User: What surface does this antibody Fv cover on its target, a BolA/IbaG family iron-sulfur metabolism protein from Bdellovibrionales?

The target is: MPENKNLFPEITDLGYNACSMTAEEMEKRLKATYPQSTVAVIDSRGDQHHFEIRIKAPELETKTLIERHQEIMSVFDKELKSGEIHALSIKTL

The starting design is: VH: QVQLVQSGAEVKKPGSSVKVSCKASGGSFSSPLSLYSWVRQAPGQGLEWMGGIIPIFGDTNYAQKFQGRVTITADESTSTAYMELSSLRSEDTAVYYCARALLQHPLDVWGQGTTVTVSS VL: DIQMTQSPSSVSTSVGDRVTITCRASQDIYKHLAWYQQKPGKAPKLLIYDASSLESGVPSRFSGSGSGTDFTLTISTLQPEDFATYYCQQSLSDVYTFGGGTKVDIK

This is the structural model for those sequences.
């Protein structure tokens, strides 16, 4: 795809780029939230809506599965509420 | 107070599959954030955690022993979790429980159990 | 998966006795350890969560202690209704695991 240079050629036609959630952007936000973490995000269906997060972080090591889900959900609360993210799978590295 | 009601007993042949249901009633299925687990117990044996699901996202985890044979799903519209175990063998004869965990309380509500008997 | 080793596997005891059951995790699980009671033909019942927190409605003769890898369930004065099998369970990892169980029987 030659689209990297033209990802935003026209806001009216490609406004979804400004609203799109990508695995890379999710990794960036998780790294900012957990600076000592190891993070990989996978767009599991290739649809920019279903993601698997693989994470190891000092802040999460002492927490349970449900607590980890709750914290990571809060990082993406806006996108979960807007429907940009339909599903998250969260796995410990 | 949430109650978990499971589907009835099953008799199965080796090599087949079984799907057990677990319906939550008397409270919210997915609020607060909930993990629905499947735990089995063979006759005279201990408890064995098979896997679980967080229904709001369909996020599943499976014990290594069952990876590849168990599938856990949930249907929020019917407040029901499901466990399907494939390639059944006689050692899969057990009582299968569903149980719910919350943020602060692991497995605090249990279903009544479903007996699955695998025999030729 | 985190291995949970429970001991003893059984104990024969009398009403009024103090009963101590131990559970050891194969790695640090902090305080994320629960204890369950199961009577024959019944589903397990949660007794203790977070190693030492008593579930609502559970008698105060039950207590839990420990953190890290070594945990203990104590029944201070055994009652007739306490004859049952007891299980520990860790809830730290993505995969839960139970101990092998301790059967508490009438002597």
């Amino acid at each position: 795809m030659p689209e990297n240079k033209n990802l935003f050629p026209e806001i009216t036609d490609l406004g979804y780029n400004a609203c799109s959630m990508t695995a890379e952007e999710m990794e960036k936000r998780l790294k900012a939230t957990y600076p000592q973490s190891t993070v990989a995000v996978i767009d599991s269906r290739g649809d920019q809506h279903h993601f698997e997060i693989r994470i190891k972080a000092p802040e999460l090591e002492t927490k349970t599965l449900i607590e980890r889900h709750q914290e990571i959900m809060s990082v993406f609360d806006k996108e979960l509420k807007s429907g940009e993210i339909h599903a998250l799978s969260i796995k410990t590295l | 107070q949430v109650q978990l009601v499971q589907s009835g007993a099953e008799v199965k042949k080796p090599g087949s599959s079984v799907k057990v249901s677990c319906k939550a009633s008397g409270g919210s299925f997915s609020s607060p954030l909930s993990l629905y687990s499947w735990v089995r117990q063979a006759p005279g044996q201990g408890l064995e955690w098979m896997g679980g699901i967080i229904p709001i996202f369909g996020d599943t985890n499976y014990a290594q022993k069952f990876q590849g044979r168990v599938t856990i799903t949930a249907d929020e519209s019917t407040s029901t979790a499901y466990m399907e175990l494939s390639s059944l063998r006689s050692e899969d004869t057990a009582v299968y429980y569903c149980a719910r965990a919350l943020l602060q309380h692991p497995l605090d509500v249990w279903g009544q159990g479903t007996t699955v008997t695998v025999s030729s | 998966d985190i291995q949970m080793t429970q001991s003893p596997s059984s104990v024969s005891t009398s009403v009024g006795d103090r009963v101590t059951i131990t559970c050891r995790a194969s790695q640090d699980i902090y305080k994320h350890l629960a204890w369950y009671q199961q009577k024959p033909g019944k589903a397990p019942k949660l007794l203790i969560y977070d190693a030492s927190s008593l579930e609502s409605g559970v008698p105060s003769r039950f207590s839990g202690s420990g953190s890290g890898t070594d945990f203990t369930l104590t029944i201070s004065t055994l009652q007739p209704e306490d004859f049952a099998t007891y299980y520990c369970q860790q809830s730290l990892s993505d995969v839960y695991t139970f101990g092998g169980g301790t059967k508490v029987d009438i002597k």

Advisor: It covers a target helix, including L65, I66, R68, H69 and M73, the loop before it, and a neighbouring strand around S89 and K91. Numbering is sequential along each chain. All structures and binding changes here are computed, not measured.

User: True or false: VH S31F would raise predicted affinity.

Advisor: False; predicted affinity goes down. This CDR-H1 serine has no lasting target contact, and the variant cannot be placed confidently, so the contacts offer no explanation.

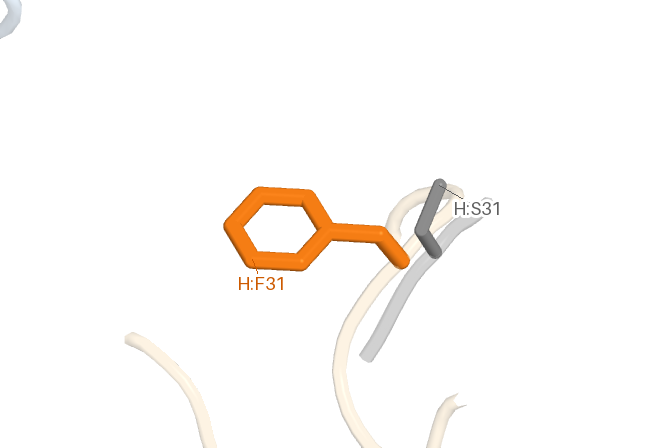
VH S31F has no target residue near enough to draw; close-ups show old side chains gray, new ones orange and target residues blue. Only one of the repeated predictions is pictured each time, with dashes for its possible hydrogen bonds; a bond that most other predictions lack is treated as absent in the text.

User: Is the VL S93G variant predicted to bind more tightly or loosely than the best design so far?

Advisor: More tightly, so it is kept. Both residues only graze target L65 and R68. Elsewhere, VH L33 loses target M73, while VH F57 gains contact with target H69 and L88, including a backbone hydrogen bond to L88. Glycine may let CDR-L3 relax and the Fv settle differently.

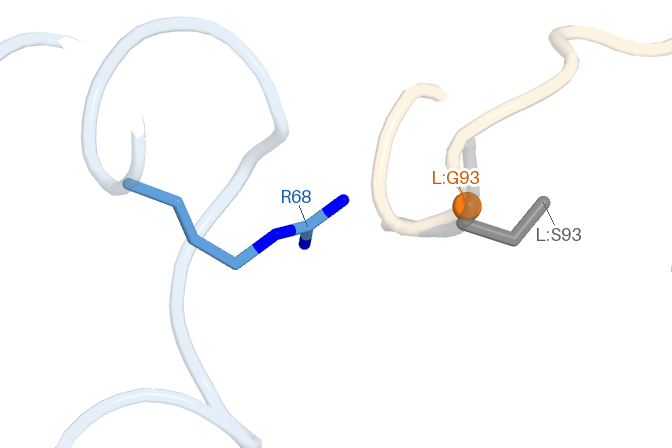
VL S93G is shown with target R68.

User: What's the predicted binding outcome of VH L102P?

Advisor: A large reduction. The leucine just brushes target I66, and the variant has no reliable pose. Proline restricts the backbone and may distort CDR-H3, where neighbouring VH L103 rests against the target helix.

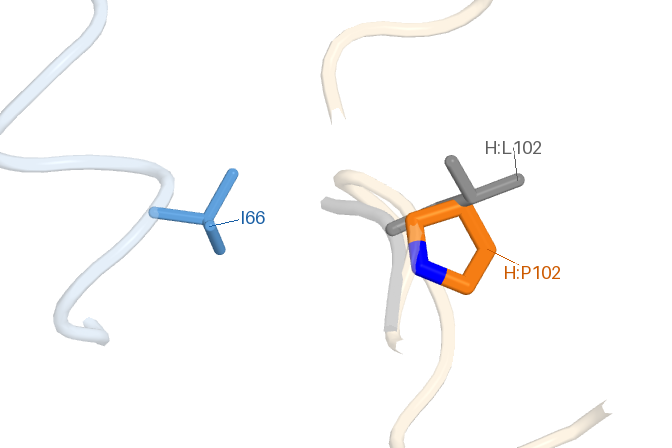
VH L102P is shown with target I66.

User: What does VH L102T do to modelled binding?

Advisor: It strengthens it and is carried forward. Threonine brushes target I66 just as leucine does, leaving the gain unexplained. Unlike proline, it keeps its backbone NH, which may preserve the loop's shape.

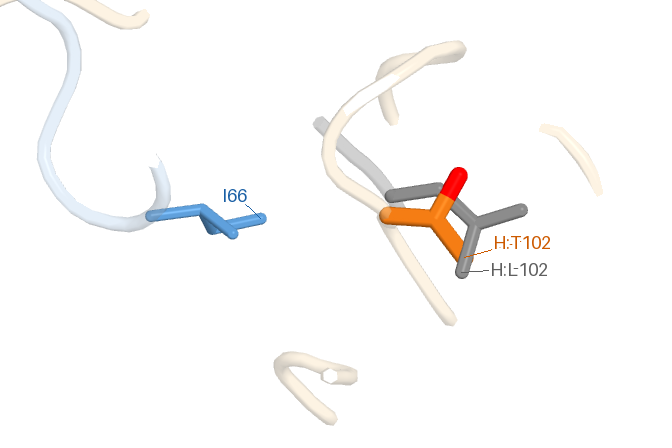
VH L102T is shown with target I66.

User: Thinking about VH Q104E. Worth it?

Advisor: Probably, yes. A gain in binding is predicted, and it stays. This adds negative charge to CDR-H3, but neither residue keeps contact with the target, so the cause is unclear.

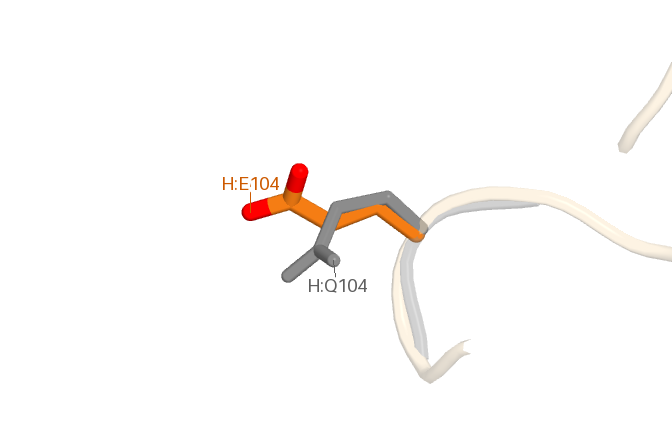
VH Q104E is shown with no target residue close enough to draw.

User: True or false: VL D94Y would boost predicted affinity.

Advisor: False; predicted affinity falls sharply. This CDR-L3 aspartate forms a salt bridge with target R68 and hydrogen bonds to target T92. The variant has no trustworthy pose; bulky, neutral tyrosine probably cannot replace that charge pairing.

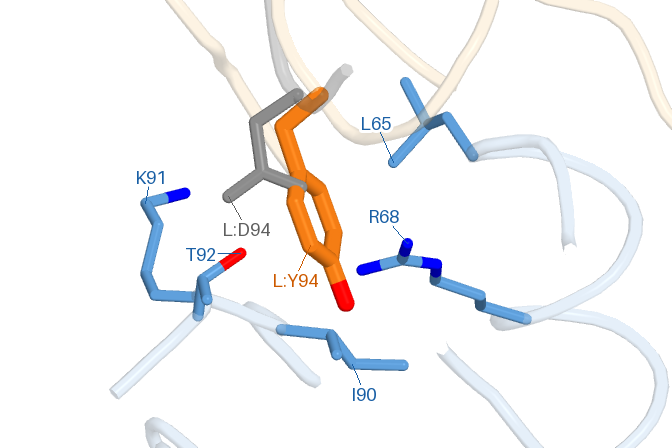
VL D94Y is shown with target L65, R68, K91 and T92.

User: With VH L35K, VH I56W and VL L92I together, is modelled binding tighter or looser?

Advisor: Much looser, and no dependable pose emerges. Beforehand, VH L35 lies against target L65 and I66, VH I56 has no stable contact, and VL L92 meets target T62 and R68. Putting lysine against hydrophobic residues could be costly, but no substitution is isolated.

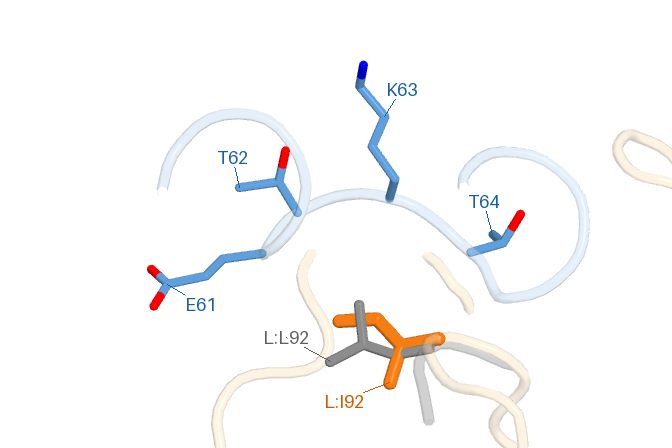
VL L92I is shown near target T62 and T64, with the variant laid onto the earlier design's pose.

User: What's the expected binding outcome of VH N61W?

Advisor: No meaningful shift is predicted, so asparagine stays. Its hydrogen bond to target K91 gives way to tryptophan packing against target L65 and H69. VH D59 also loses its salt bridge to target K91, so the gains and losses may cancel.

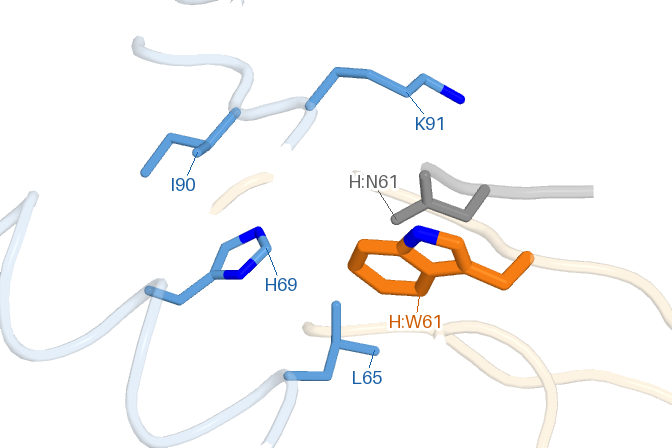
VH N61W is shown with target L65, H69 and K91.

User: What does VL Y30F do to predicted binding?

Advisor: Nothing notable, and it is not kept. Either ring in CDR-L1 leans against target T62, suggesting that the hydroxyl adds little.

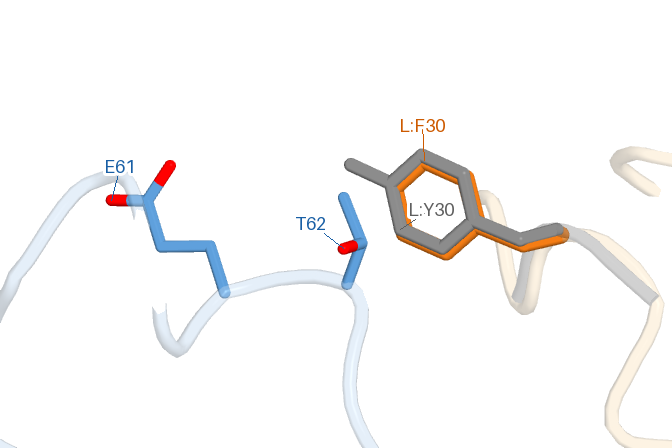
VL Y30F is shown with target E61 and T62.

User: Is VL D94E worth making?

Advisor: Probably not; binding is predicted to fall. Glutamate keeps the hydrogen bonds to target T92 and touches target K91, but loses the salt bridge to target R68. Together with the tyrosine result, this suggests that both charge and length matter.

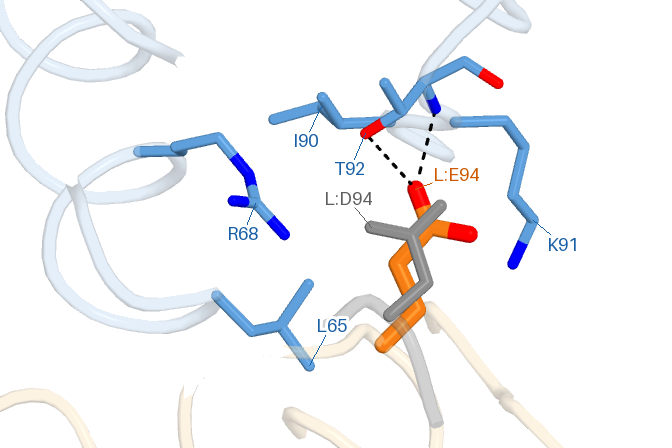
VL D94E is shown with target R68, K91 and T92.

User: True or false: VH D59V would increase predicted affinity.

Advisor: False; predicted affinity drops steeply. This CDR-H2 aspartate hydrogen bonds to target H69, S89 and the I90 backbone, and pairs with target K91, linking helix and strand. Valine's side chain cannot make those bonds, which may be why its pose is uncertain.

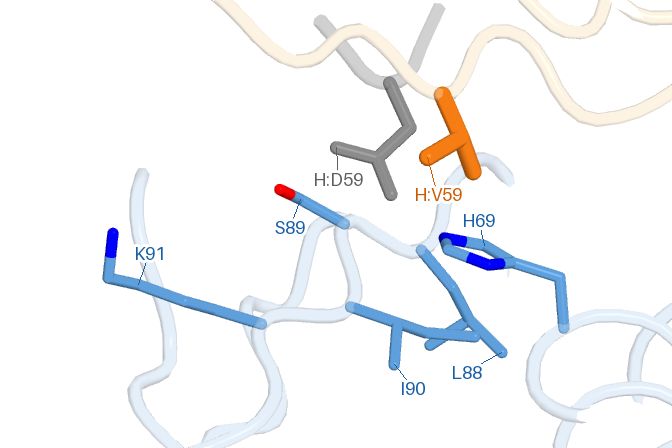
VH D59V is shown with target H69, S89, I90 and K91.

User: Do VH L33Y, VH L35W and VL S91N together make a tighter or looser predicted binder?

Advisor: A far looser one, with no reliable placement. The CDR-H1 leucines cover target L65, I66, H69, Q70 and M73, while VL S91 skims target T64 and L65. Larger rings might crowd the helix, though the effects cannot be separated.

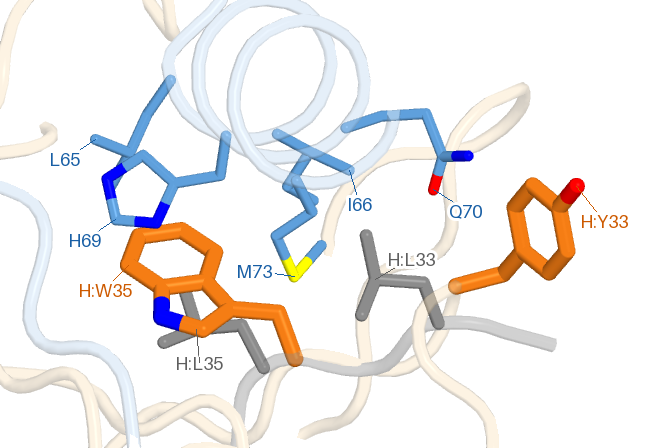
VH L33Y and L35W are shown with target L65, I66, H69, Q70 and M73.

User: What's the predicted outcome of combining VH F57G, VL Y30N and VL L92F?

Advisor: An improvement, and all are carried forward. VH G57 gives up the ring's packing against target H69, M73, L80 and L88. VL N30 leaves target T62, and VL F92 only grazes it, losing the backbone hydrogen bond to target R68. Meanwhile, VH I56 reaches target M73, and VH I54 and VL D94 reach target L65. This repacking may outweigh the losses, but no single substitution can be credited.

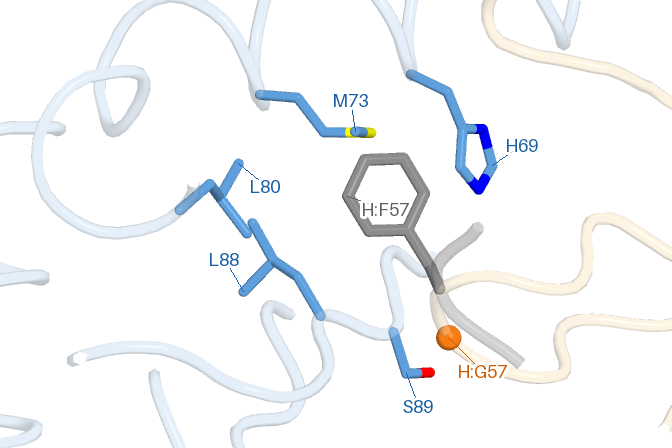
VH F57G is shown with target H69, M73, L80 and L88.

User: What do VH I54T, VL F92V and VL Y96N together do to modelled binding?

Advisor: They weaken it greatly. VL V92 restores contact with target T62 and R68, but VH T54 loses target L65 and scarcely reaches H69. VL N96 loses a faint contact with target I66, and VH D59 loses its salt bridge. Reduced hydrophobic cover of the helix may contribute.

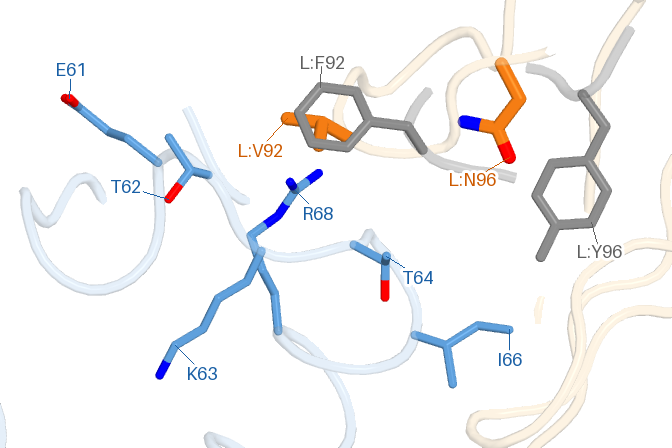
VL F92V and Y96N are shown with target T62, T64, I66 and R68.

User: Thinking about VH D59G, VH L103N and VL Y96L together. Worth it?

Advisor: Probably not; a large fall in binding is predicted. The pose moves, and glycine removes the aspartate's polar network. VH N103 trades packing against target I66 and E67 for a hydrogen bond to target Q70, while VL L96 meets target L65. Losing the aspartate is a plausible cause, though not isolated here.

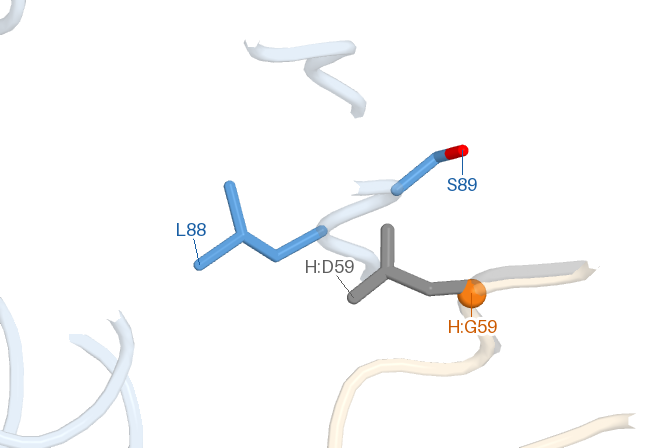
VH D59G is shown with target L88 and S89, with the old binder laid onto the new pose.

User: True or false: combining VL F92Y, D94S and Y96F would boost predicted affinity.

Advisor: False; predicted affinity is far lower. VL Y92 settles against target T62, but VL S94 loses the salt bridge to target R68, and VL F96 no longer brushes target I66. VH D59 also loses its hydrogen bonds to target S89 and I90. Both aspartate sites are disturbed, which may explain the drop.

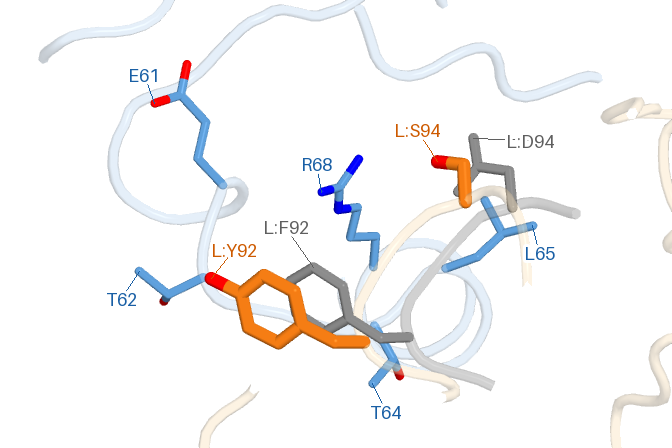
VL F92Y and D94S are shown with target T62, L65 and R68.

User: Against the best design so far, is VH L33S predicted to be tighter or looser?

Advisor: Much looser. Leucine spans target H69, Q70 and M73, whereas serine offers only a hydrogen bond to H69. That bond apparently cannot repay the lost packing.

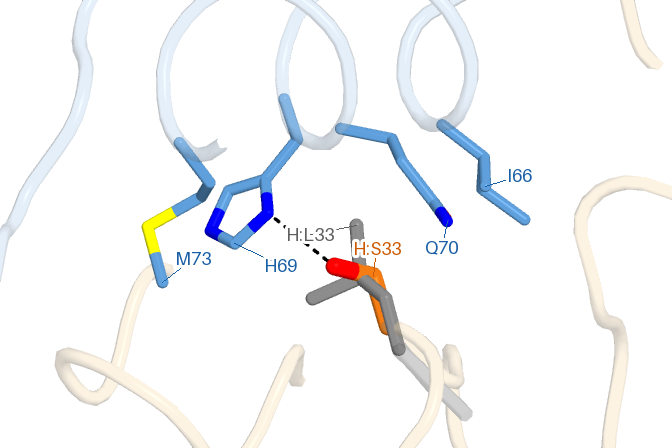
VH L33S is shown with target H69, Q70 and M73.

User: What's the predicted binding outcome of VH D59E?

Advisor: A large reduction. Glutamate still hydrogen bonds to target H69 and touches target K91, but loses the salt bridge and the bonds to target S89 and I90. Alongside valine and glycine, this suggests the site needs aspartate's short reach as well as its polarity.

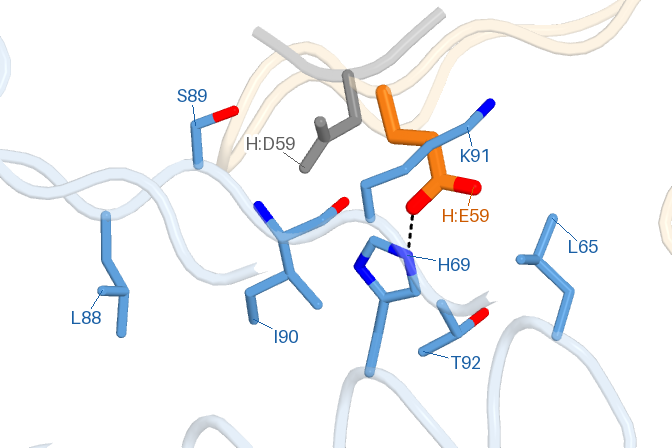
VH D59E is shown with target H69, S89, I90 and K91.

User: Which design comes out best, and what does this target want?

Advisor: The best carries VH F57G, L102T and Q104E with VL Y30N, L92F and S93G. It is predicted to bind far better than the start, with a confidently modelled interface.

Its sequence is: VH: QVQLVQSGAEVKKPGSSVKVSCKASGGSFSSPLSLYSWVRQAPGQGLEWMGGIIPIGGDTNYAQKFQGRVTITADESTSTAYMELSSLRSEDTAVYYCARATLEHPLDVWGQGTTVTVSS VL: DIQMTQSPSSVSTSVGDRVTITCRASQDINKHLAWYQQKPGKAPKLLIYDASSLESGVPSRFSGSGSGTDFTLTISTLQPEDFATYYCQQSFGDVYTFGGGTKVDIK

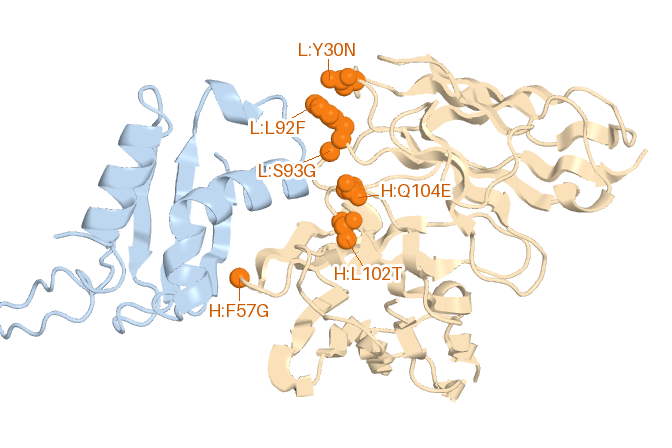
The final complex shows the target in pale blue, the binder in pale orange and side chains that differ from the start as orange spheres.

The predictions favor short acidic side chains at VH D59, facing target H69, S89, I90 and K91, and at VL D94, facing target R68. They also favor aliphatic cover of the target helix by VH L33, L35, I54, I56 and L103, although only VH L33 is changed in isolation. At the margins, they favor glycine at VL 93, threonine at VH 102 and glutamate at VH 104.

They disfavor replacing either aspartate, even with glutamate, swapping VH L33 for serine, and placing proline at VH 102 or phenylalanine at VH 31.